The target is a heavy-metal-associated domain-containing protein from Acidocella sp., and the sequence used here may be just one domain of it.

Target sequence: MTGIQKAEGQWHEFAVPEMHCGGCVRAIEAAVKAVEPDALVVAELEARRVKVKGTLAAGVYQEAIEGAGFDARLV

The binder is a nanobody of 118 residues, with this starting sequence: QVQLVESGGGLVQAGGSLRLSCAASGSPISRYIVGWYRQAPGKQRDFLAVIFTSGSIYYADSVKGRFTISRDNAKNTAYLQMNSLKVEDTAVYYCAATNVSANPETYWGQGTQVTVSS

In silico complex, binder last:
Amino acid sequence: MTGIQKAEGQWHEFAVPEMHCGGCVRAIEAAVKAVEPDALVVAELEARRVKVKGTLAAGVYQEAIEGAGFDARLV
Amino acid sequence: QVQLVESGGGLVQAGGSLRLSCAASGSPISRYIVGWYRQAPGKQRDFLAVIFTSGSIYYADSVKGRFTISRDNAKNTAYLQMNSLKVEDTAVYYCAATNVSANPETYWGQGTQVTVSS
Repeated sequence: MTGIQKAEGQWHEFAVPEMHCGGCVRAIEAAVKAVEPDALVVAELEARRVKVKGTLAAGVYQEAIEGAGFDARLV
Repeated sequence: QVQLVESGGGLVQAGGSLRLSCAASGSPISRYIVGWYRQAPGKQRDFLAVIFTSGSIYYADSVKGRFTISRDNAKNTAYLQMNSLKVEDTAVYYCAATNVSANPETYWGQGTQVTVSS
């Protein structure tokens, strides 16, 4: 086992239809971690979904994803 | 590449105010997500405030109502106005700029000390 998930908080899931590549994932992760460095970000490219585990309101993560240039909708 | 220089720190009495500046060079600050953070000795770095490229702003609960982040694109500078300062606000304060692209990077300033005395 590698130390994987130490972040506190709850998972939030977003539909991100314009997320098509690994570069998109890295940009989204960077934007979320600018607000909450310890948050966990999991992107599912095939499903066009981003999951964030953290302690902040879901709207903050939605704004972060949109700040990276991608429309996002809370699922 | 963007270089960031913080200024405006110092010694202030509790209840007082300080305004921190984060002067950017090498690239327009408006292209970055800009955040303010602080780190007290022996503690993890805390998020304080962020302004997204869209202009949307978010604050940590611990500083909401007391701190205000802003950006002046003409001066290529971001600010953190800190009011109603408390002893527990004593820390080194950092600004950071995050390029959100296919190859993102975060650029940090060197920090400015804020000391709040009772």

The site spans two helical stretches of the target, Arg26 to Val35 and Val60 to Ala68, plus nearby loop residues. Much of it is alanine and valine, with a few charged side chains around them. The nanobody starts out meeting it with all three CDR loops and part of its framework. Numbering runs sequentially along each chain and follows no antibody scheme.

Every structure and binding outcome here is computed, and none has been measured.

## Variant 1: Y58T and V100F

In the binder's CDR2, Tyr58 lies against the target's Val35, Leu56 and Val60. In CDR3, Val100 touches the target's Ala31 and Ala68. Does making Y58T and V100F sacrifice predicted binding strength?

Result: No, predicted strength is roughly preserved, and the starting design stays.

The binder shifts, bringing Thr58 to the target's Glu63 and Phe100 to Ala27 and Ala30. Its Ile33 moves from Ala31 to Ala34, while its Phe52 trades Val35 and Glu63 for Ala31. Gains and losses may simply cancel.

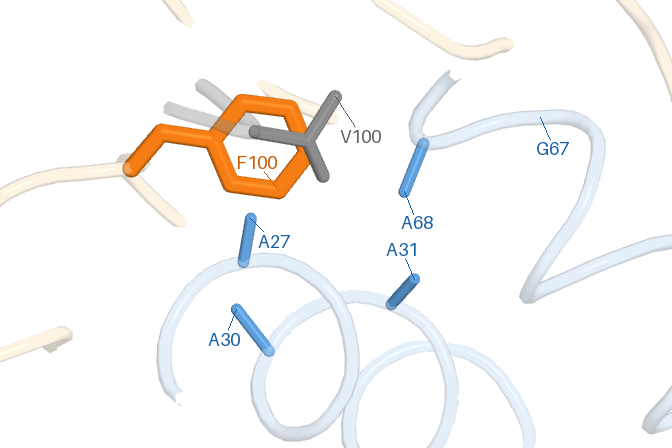
V100F near the target's Ala27, Ala30, Ala31 and Ala68, with the old side chain gray, the new one orange and target residues blue. Only one of the repeated predictions is pictured each time, with dashes for its possible hydrogen bonds; the text counts only contacts that most of the models share.

## Variant 2: I33V

The binder's Ile33, in CDR1, rests on the target's Ala31. Does I33V weaken or strengthen the predicted association?

Result: It weakens it in the prediction.

No reliable pose emerges, so there are no new contacts to read. Valine is one carbon shorter, and isoleucine's extra reach may matter against something as small as alanine.

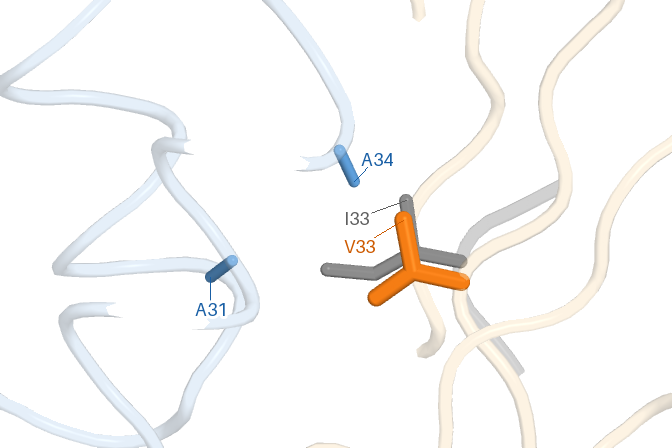
I33V with the target's Ala31 and Ala34.

## Variant 3: T98M and V100Y

In CDR3, Thr98 touches the target's Ala30, and Val100 touches Ala31 and Ala68. What's the computed verdict on T98M with V100Y?

Result: Unfavorable, with much weaker predicted binding.

The binder's placement becomes uncertain. Two larger side chains may crowd the helices, though variant 1 tolerated a ring at position 100, and neither edit can be blamed alone.

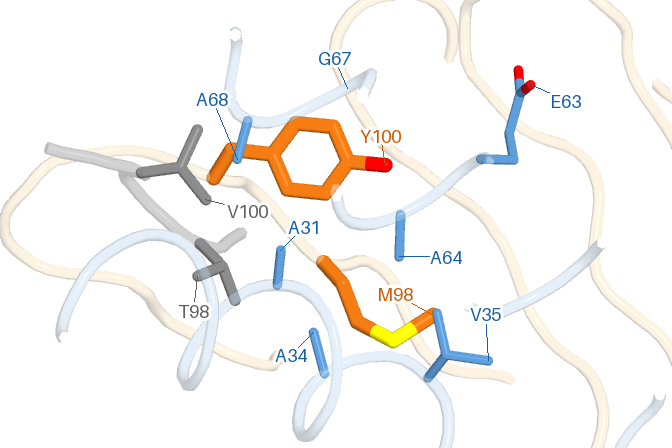
V100Y and T98M with target residues including Ala31, Ala34, Gly67 and Ala68.

## Variant 4: Y58L

The binder's Tyr58 leans on the target's Val35, Leu56 and Val60. Is Y58L predicted to be better, worse or the same for binding?

Result: Far better, as modelled. This becomes the best design so far.

The pose shifts, and Leu58 settles against the target's Glu63 and Ala64. The binder's Ile33 gains Ala30 and Ala34, and its Val50 gains Ala34. Its Phe52 leaves Val35 and Glu63, and its Thr53 loses a hydrogen bond to the Gly67 backbone.

Removing the ring probably lets the whole binder seat better on the alanines. Threonine also reached Glu63 in variant 1, alongside another edit and without a gain, so leucine's larger nonpolar surface may count too.

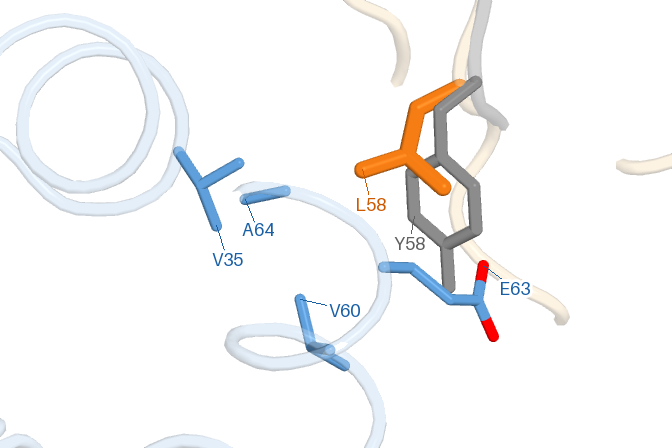
Y58L with the target's Val35, Val60, Glu63 and Ala64, the old binder laid onto the new pose.

## Variant 5: S56W and S101T

Ser56 in CDR2 only grazes the target's Gly67, as Ser101 in CDR3 does Arg26. Will S56W and S101T let the modelled binder engage the target more strongly?

Result: No, it is predicted to engage less strongly.

Trp56 spreads over the target's Glu63, Glu66 and Gly67, while Thr101 stays at the fringe of Arg26. The added contact doesn't explain the loss, though covering charged glutamates with a large ring could carry a cost.

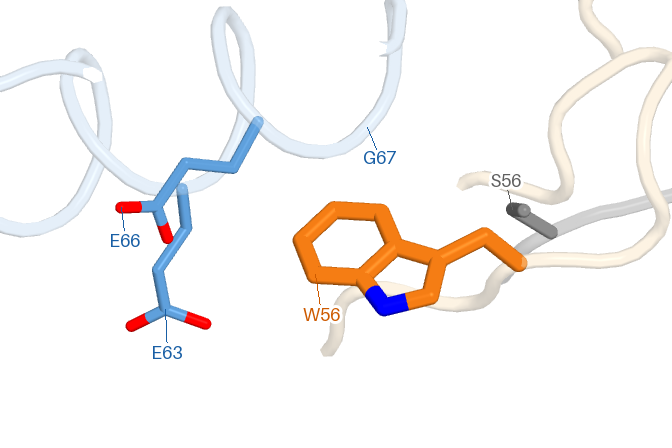
S56W with the target's Glu63, Glu66 and Gly67.

## Variant 6: L58Y and A102Y

The binder's Leu58 sits against the target's Glu63 and Ala64, and Ala102 in CDR3 just brushes Arg26. What do L58Y and A102Y do to the computed strength of the complex?

Result: They weaken it greatly in the prediction.

Tyr102 reaches the target's Cys21, Gly23 and Cys24, and its backbone hydrogen-bonds to Arg26. But the pose shifts, Tyr58 returns to Val35, Leu56 and Val60, and the contacts that the binder's Ile33 and Val50 gained in variant 4 vanish. That reversal makes Tyr58 the likelier cause.

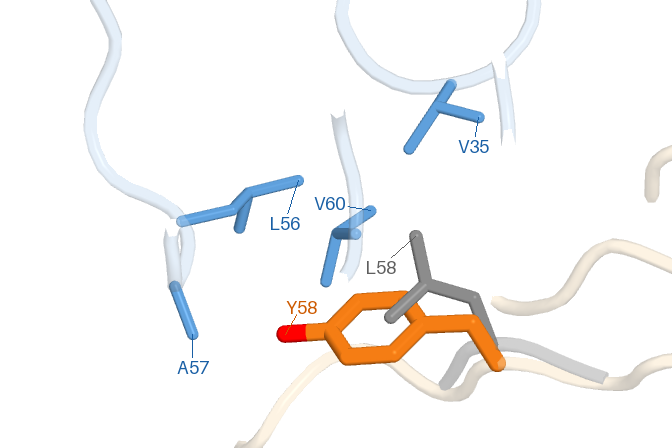
L58Y with the target's Val35, Leu56, Ala57 and Val60, the old binder laid onto the new pose.

## Variant 7: F52S

Phe52 in CDR2 bridges the target's helices, touching Ala31, Ala64 and Gly67. Does F52S give up predicted binding strength?

Result: Yes, predicted strength drops.

Ser52 makes no lasting contact, although the binder's Thr98 picks up Ala34. Alanine and glycine leave a shallow surface that a flat ring can cover, and serine is probably too short and polar to substitute.

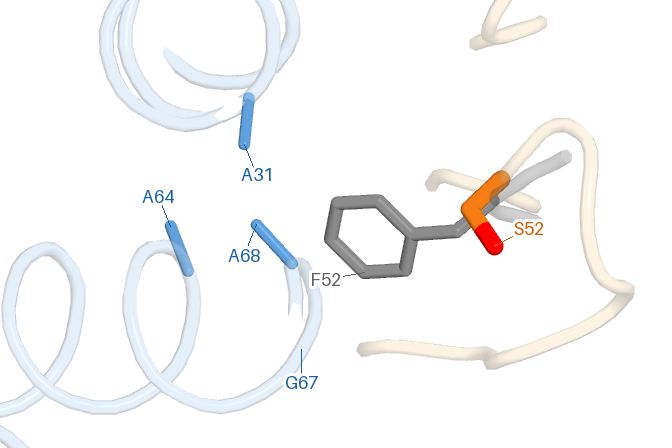
F52S with the target's Ala31, Ala64, Gly67 and Ala68.

## Variant 8: V50L and L58Y

In CDR2, Val50 touches the target's Ala34, and Leu58 touches Glu63 and Ala64. Do V50L and L58Y loosen or tighten the modelled association?

Result: They are predicted to loosen it greatly.

The binder finds no convincing pose. Undoing Y58L could account for the drop, so this says little about leucine at position 50.

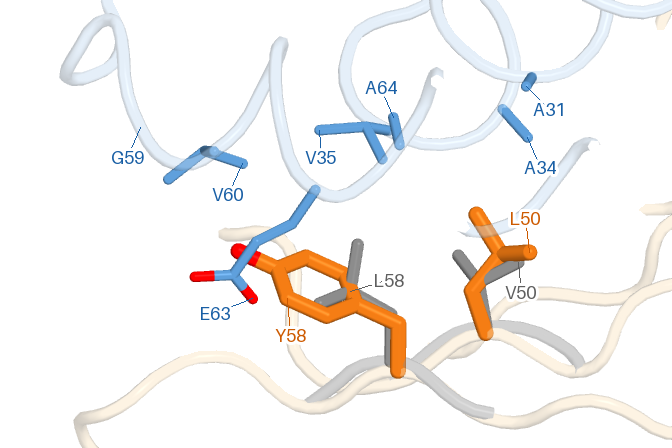
L58Y and V50L with target residues including Ala34, Val35, Glu63 and Ala64, the variant laid onto the earlier design's pose.

## Variant 9: N103D and P104V

In CDR3, Asn103 has no consistent contact with the target, and Pro104 touches Ala30. What's the predicted verdict on N103D with P104V?

Result: Favorable, with stronger predicted binding. Both edits join the best design so far.

Val104 keeps the target's Ala30 and adds Arg26 and Glu29, while the binder's Val100 loses Ala30. Asp103 still has no steady partner. Valine may fit the helix better or free the loop from proline's constraint, and aspartate's charge might suit nearby Arg26, but the two effects can't be separated.

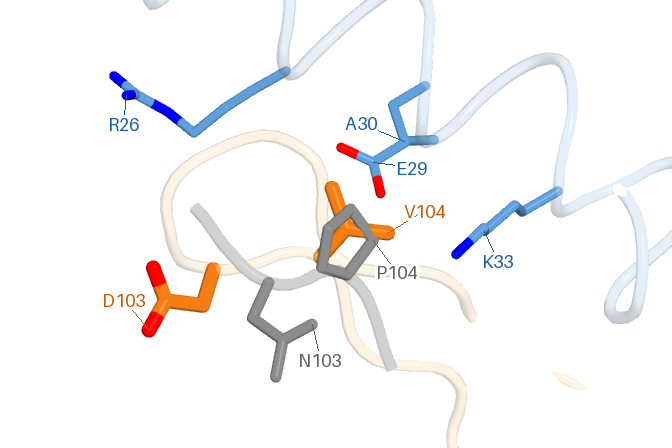
P104V and N103D with the target's Arg26, Glu29, Ala30 and Lys33.

## Variant 10: S54L and A102Y

Ser54 in CDR2 skims the target's Gly67, and Ala102 in CDR3 skims Arg26. With S54L and A102Y, is predicted binding better, worse or the same?

Result: About the same, as computed, so neither edit is kept.

Leu54 holds no steady contact, Tyr102 only grazes Arg26, and the binder's Val100 regains Ala30. Both new side chains seem to sit at the rim, where bulk buys little.

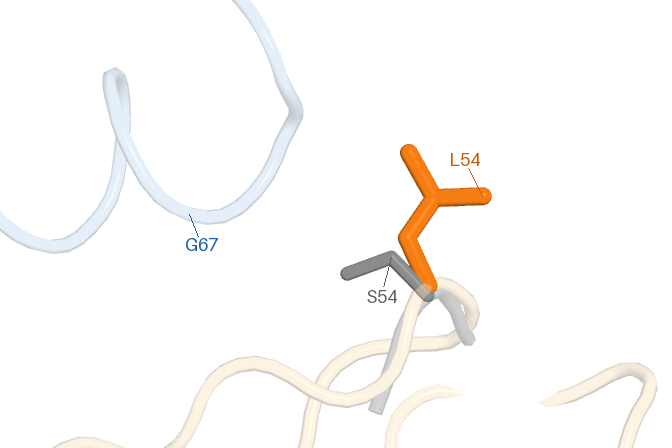
S54L with the target's Gly67.

## Variant 11: V50I and S54N

The binder's Val50 now touches the target's Ala34 and Val35, while Ser54 makes only glancing contact with Gly67. Will V50I and S54N let the binder engage more strongly in the prediction?

Result: Yes, it is predicted to engage more strongly. Both edits carry forward.

Asn54 hydrogen-bonds to the Gly67 backbone, and the binder's Ser56 closes in on the same residue. Ile50 keeps Ala34 but not Val35, and the binder's Ile33 loses Ala34. Glycine leaves its backbone accessible, so the new bond is a plausible source of the gain, although Ile50 may contribute.

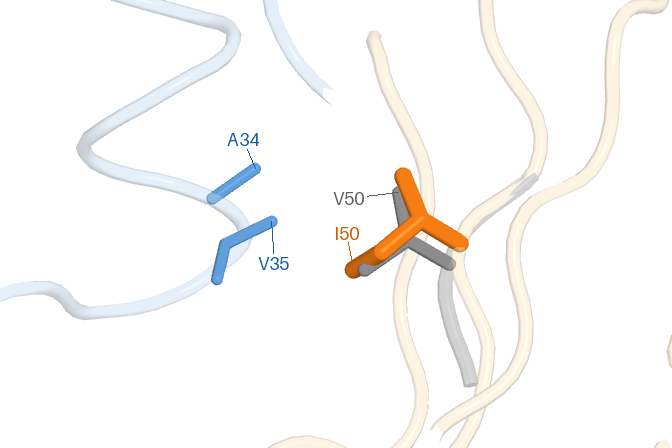
V50I with the target's Ala34 and Val35.

## Variant 12: S56L

The binder's Ser56 rests against the target's Gly67. What does S56L do to the predicted strength of the complex?

Result: It weakens the modelled complex.

Leu56 still touches Gly67, and the binder's Ile33 regains Ala34, so the contacts don't explain the decline. Together with variant 5, it suggests that this spot prefers something small and polar.

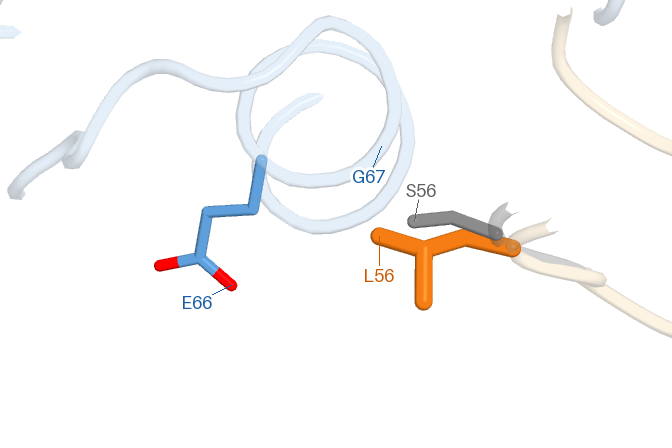
S56L with the target's Glu66 and Gly67.

## Variant 13: I50Y and F52M

The binder's Ile50 touches the target's Ala34, and Phe52 covers Ala31, Ala64 and Gly67. Do I50Y and F52M cost predicted binding strength?

Result: Yes, a great deal of predicted strength is lost.

Tyr50 touches Ala31, Ala34 and Val35 and hydrogen-bonds to the Ala31 backbone. Met52 keeps the old partners and adds Ala68. The binder's Ile33 and Thr98 gain Ala34, and its Ser56 bonds to the Gly67 backbone.

However, Thr98 loses Ala30, and the framework's Phe47 loses the target's Leu56 and Val60. Tyrosine may prop that side of the interface open, or flexible methionine may be a poor stand-in for a ring.

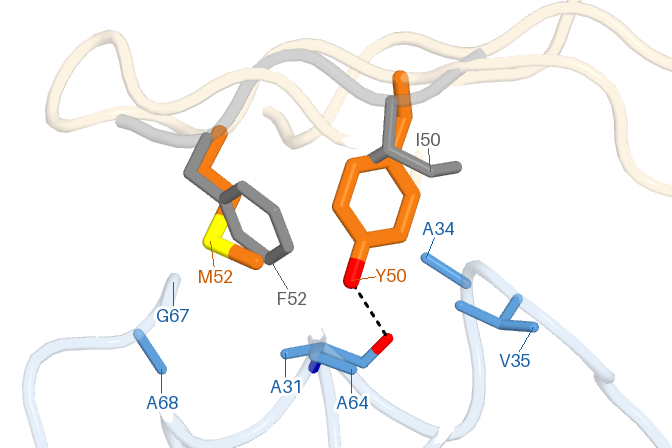
F52M and I50Y with the target's Ala31, Ala34, Val35, Ala64, Gly67 and Ala68.

## Variant 14: L58D and S101E

The binder's Leu58 lies against the target's Glu63 and Ala64, and Ser101 lightly brushes Arg26. Do L58D and S101E weaken or strengthen the computed association?

Result: They weaken it sharply in the prediction.

No dependable pose results. Asp58 would replace a nonpolar contact with a negative charge beside Glu63, a likely repulsion, though Glu101 could share the blame.

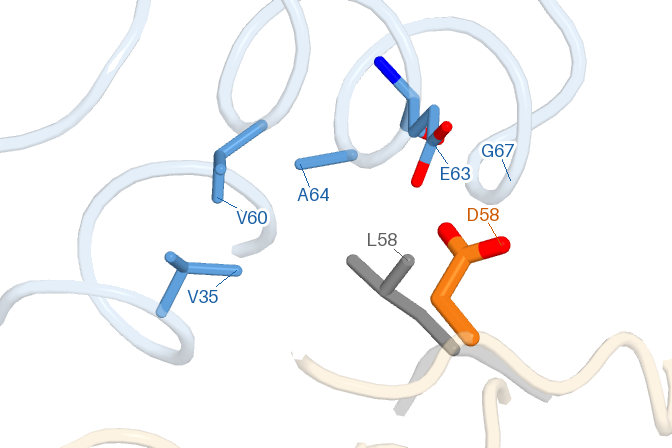
L58D with target residues including Val60, Glu63 and Ala64.

## Variant 15: N54D and S56Y

The binder's Asn54 hydrogen-bonds to the backbone of the target's Gly67, which Ser56 also touches. What's the modelled verdict on N54D with S56Y?

Result: Unfavorable, with weaker predicted binding.

Asp54 loses the bond, Tyr56 stays on Gly67, and the binder's Leu58 loses Ala64. Unlike asparagine, charged aspartate cannot donate a hydrogen bond to a backbone carbonyl. That may matter, as may the added bulk at position 56.

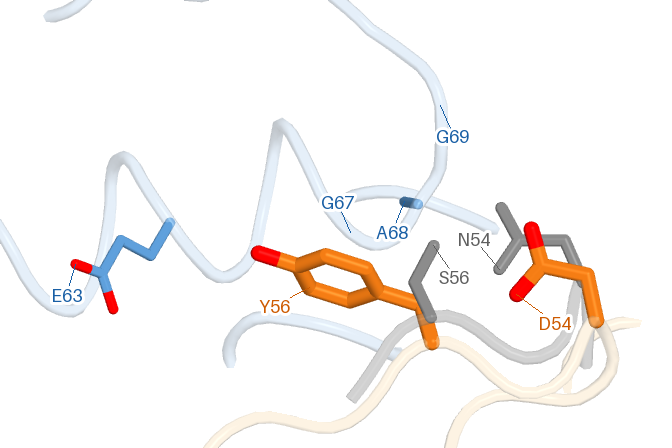
S56Y and N54D with the target's Glu63, Gly67, Ala68 and Gly69.

## Variant 16: F52D

The binder's Phe52 spans the target's Ala31, Ala64 and Gly67. Is F52D expected to bind better, worse or the same?

Result: Far worse, by prediction.

The binder can no longer be placed with confidence. Aspartate probably both uncovers the nonpolar patch and brings a charge with nothing to pair with.

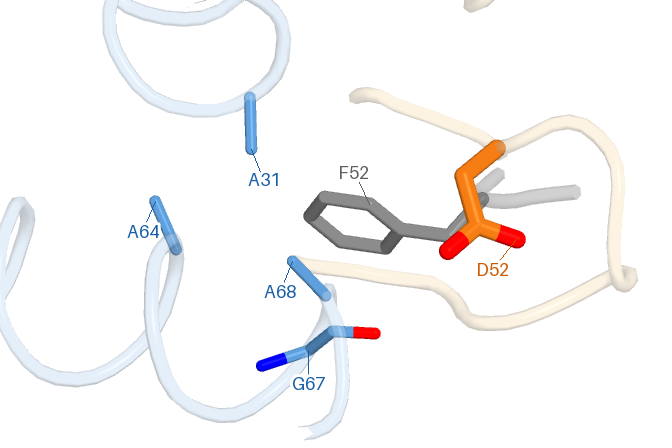
F52D with the target's Ala31, Ala64, Gly67 and Ala68.

## Variant 17: F52L and L58Y

In CDR2, Phe52 covers the target's Ala31, Ala64 and Gly67, and Leu58 meets Glu63 and Ala64. Will F52L and L58Y give a stronger predicted hold on the target?

Result: No, the predicted hold is much weaker.

There is no trustworthy pose. Moving the ring from position 52 to 58 seems to put bulk in the wrong place, although restoring Tyr58 might be enough to explain the loss.

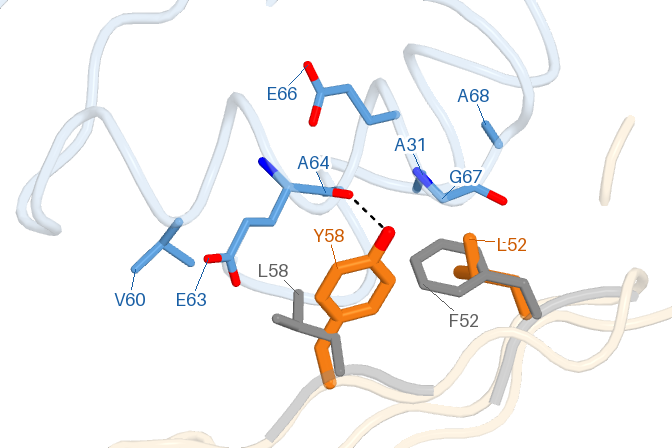
F52L and L58Y with target residues including Ala31, Val60, Glu63, Ala64 and Gly67.

## What the predictions favor

The overall best is variant 11, which carries V50I, S54N, Y58L, N103D and P104V. It has a confidently modelled interface and is predicted to bind far better than the starting design.

Final sequence: QVQLVESGGGLVQAGGSLRLSCAASGSPISRYIVGWYRQAPGKQRDFLAIIFTNGSILYADSVKGRFTISRDNAKNTAYLQMNSLKVEDTAVYYCAATNVSADVETYWGQGTQVTVSS

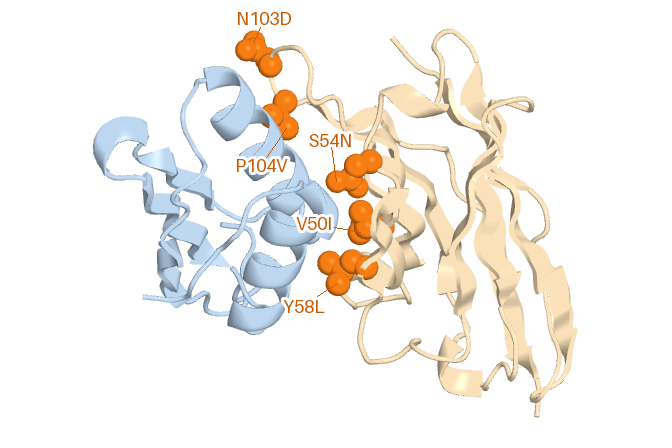
The whole final complex, with the target pale blue, the binder pale orange and side chains that differ from the start as orange spheres.

The predictions favor nonpolar side chains sized to the target's shallow, alanine-rich face. The binder's Phe52 lays a ring across Ala31, Ala64 and Gly67, and its Leu58, the clearest single gain, meets Glu63 and Ala64. Its Ile33 reaches Ala30 and Ala31, and its Ile50 covers Ala34.

Around that core, CDR3's Thr98, Val100 and Val104 gather on the target's Ala30, with Val104 also touching Glu29. In the framework, Phe47 covers the target's Val35, Leu56 and Val60, Trp108 meets Pro37, and Tyr37 hydrogen-bonds to the Ala34 backbone. At the target's Gly67, the predictions favor a neutral hydrogen-bond donor, Asn54, beside a small Ser56.

They disfavor shortening Ile33, replacing Phe52, enlarging Ser56 and returning tyrosine to position 58. Aspartate at 52 also fares poorly, as it does at 54 and 58 in paired edits. Extra contact alone is a poor guide here, since several larger side chains touch more of the target in designs predicted to bind less well.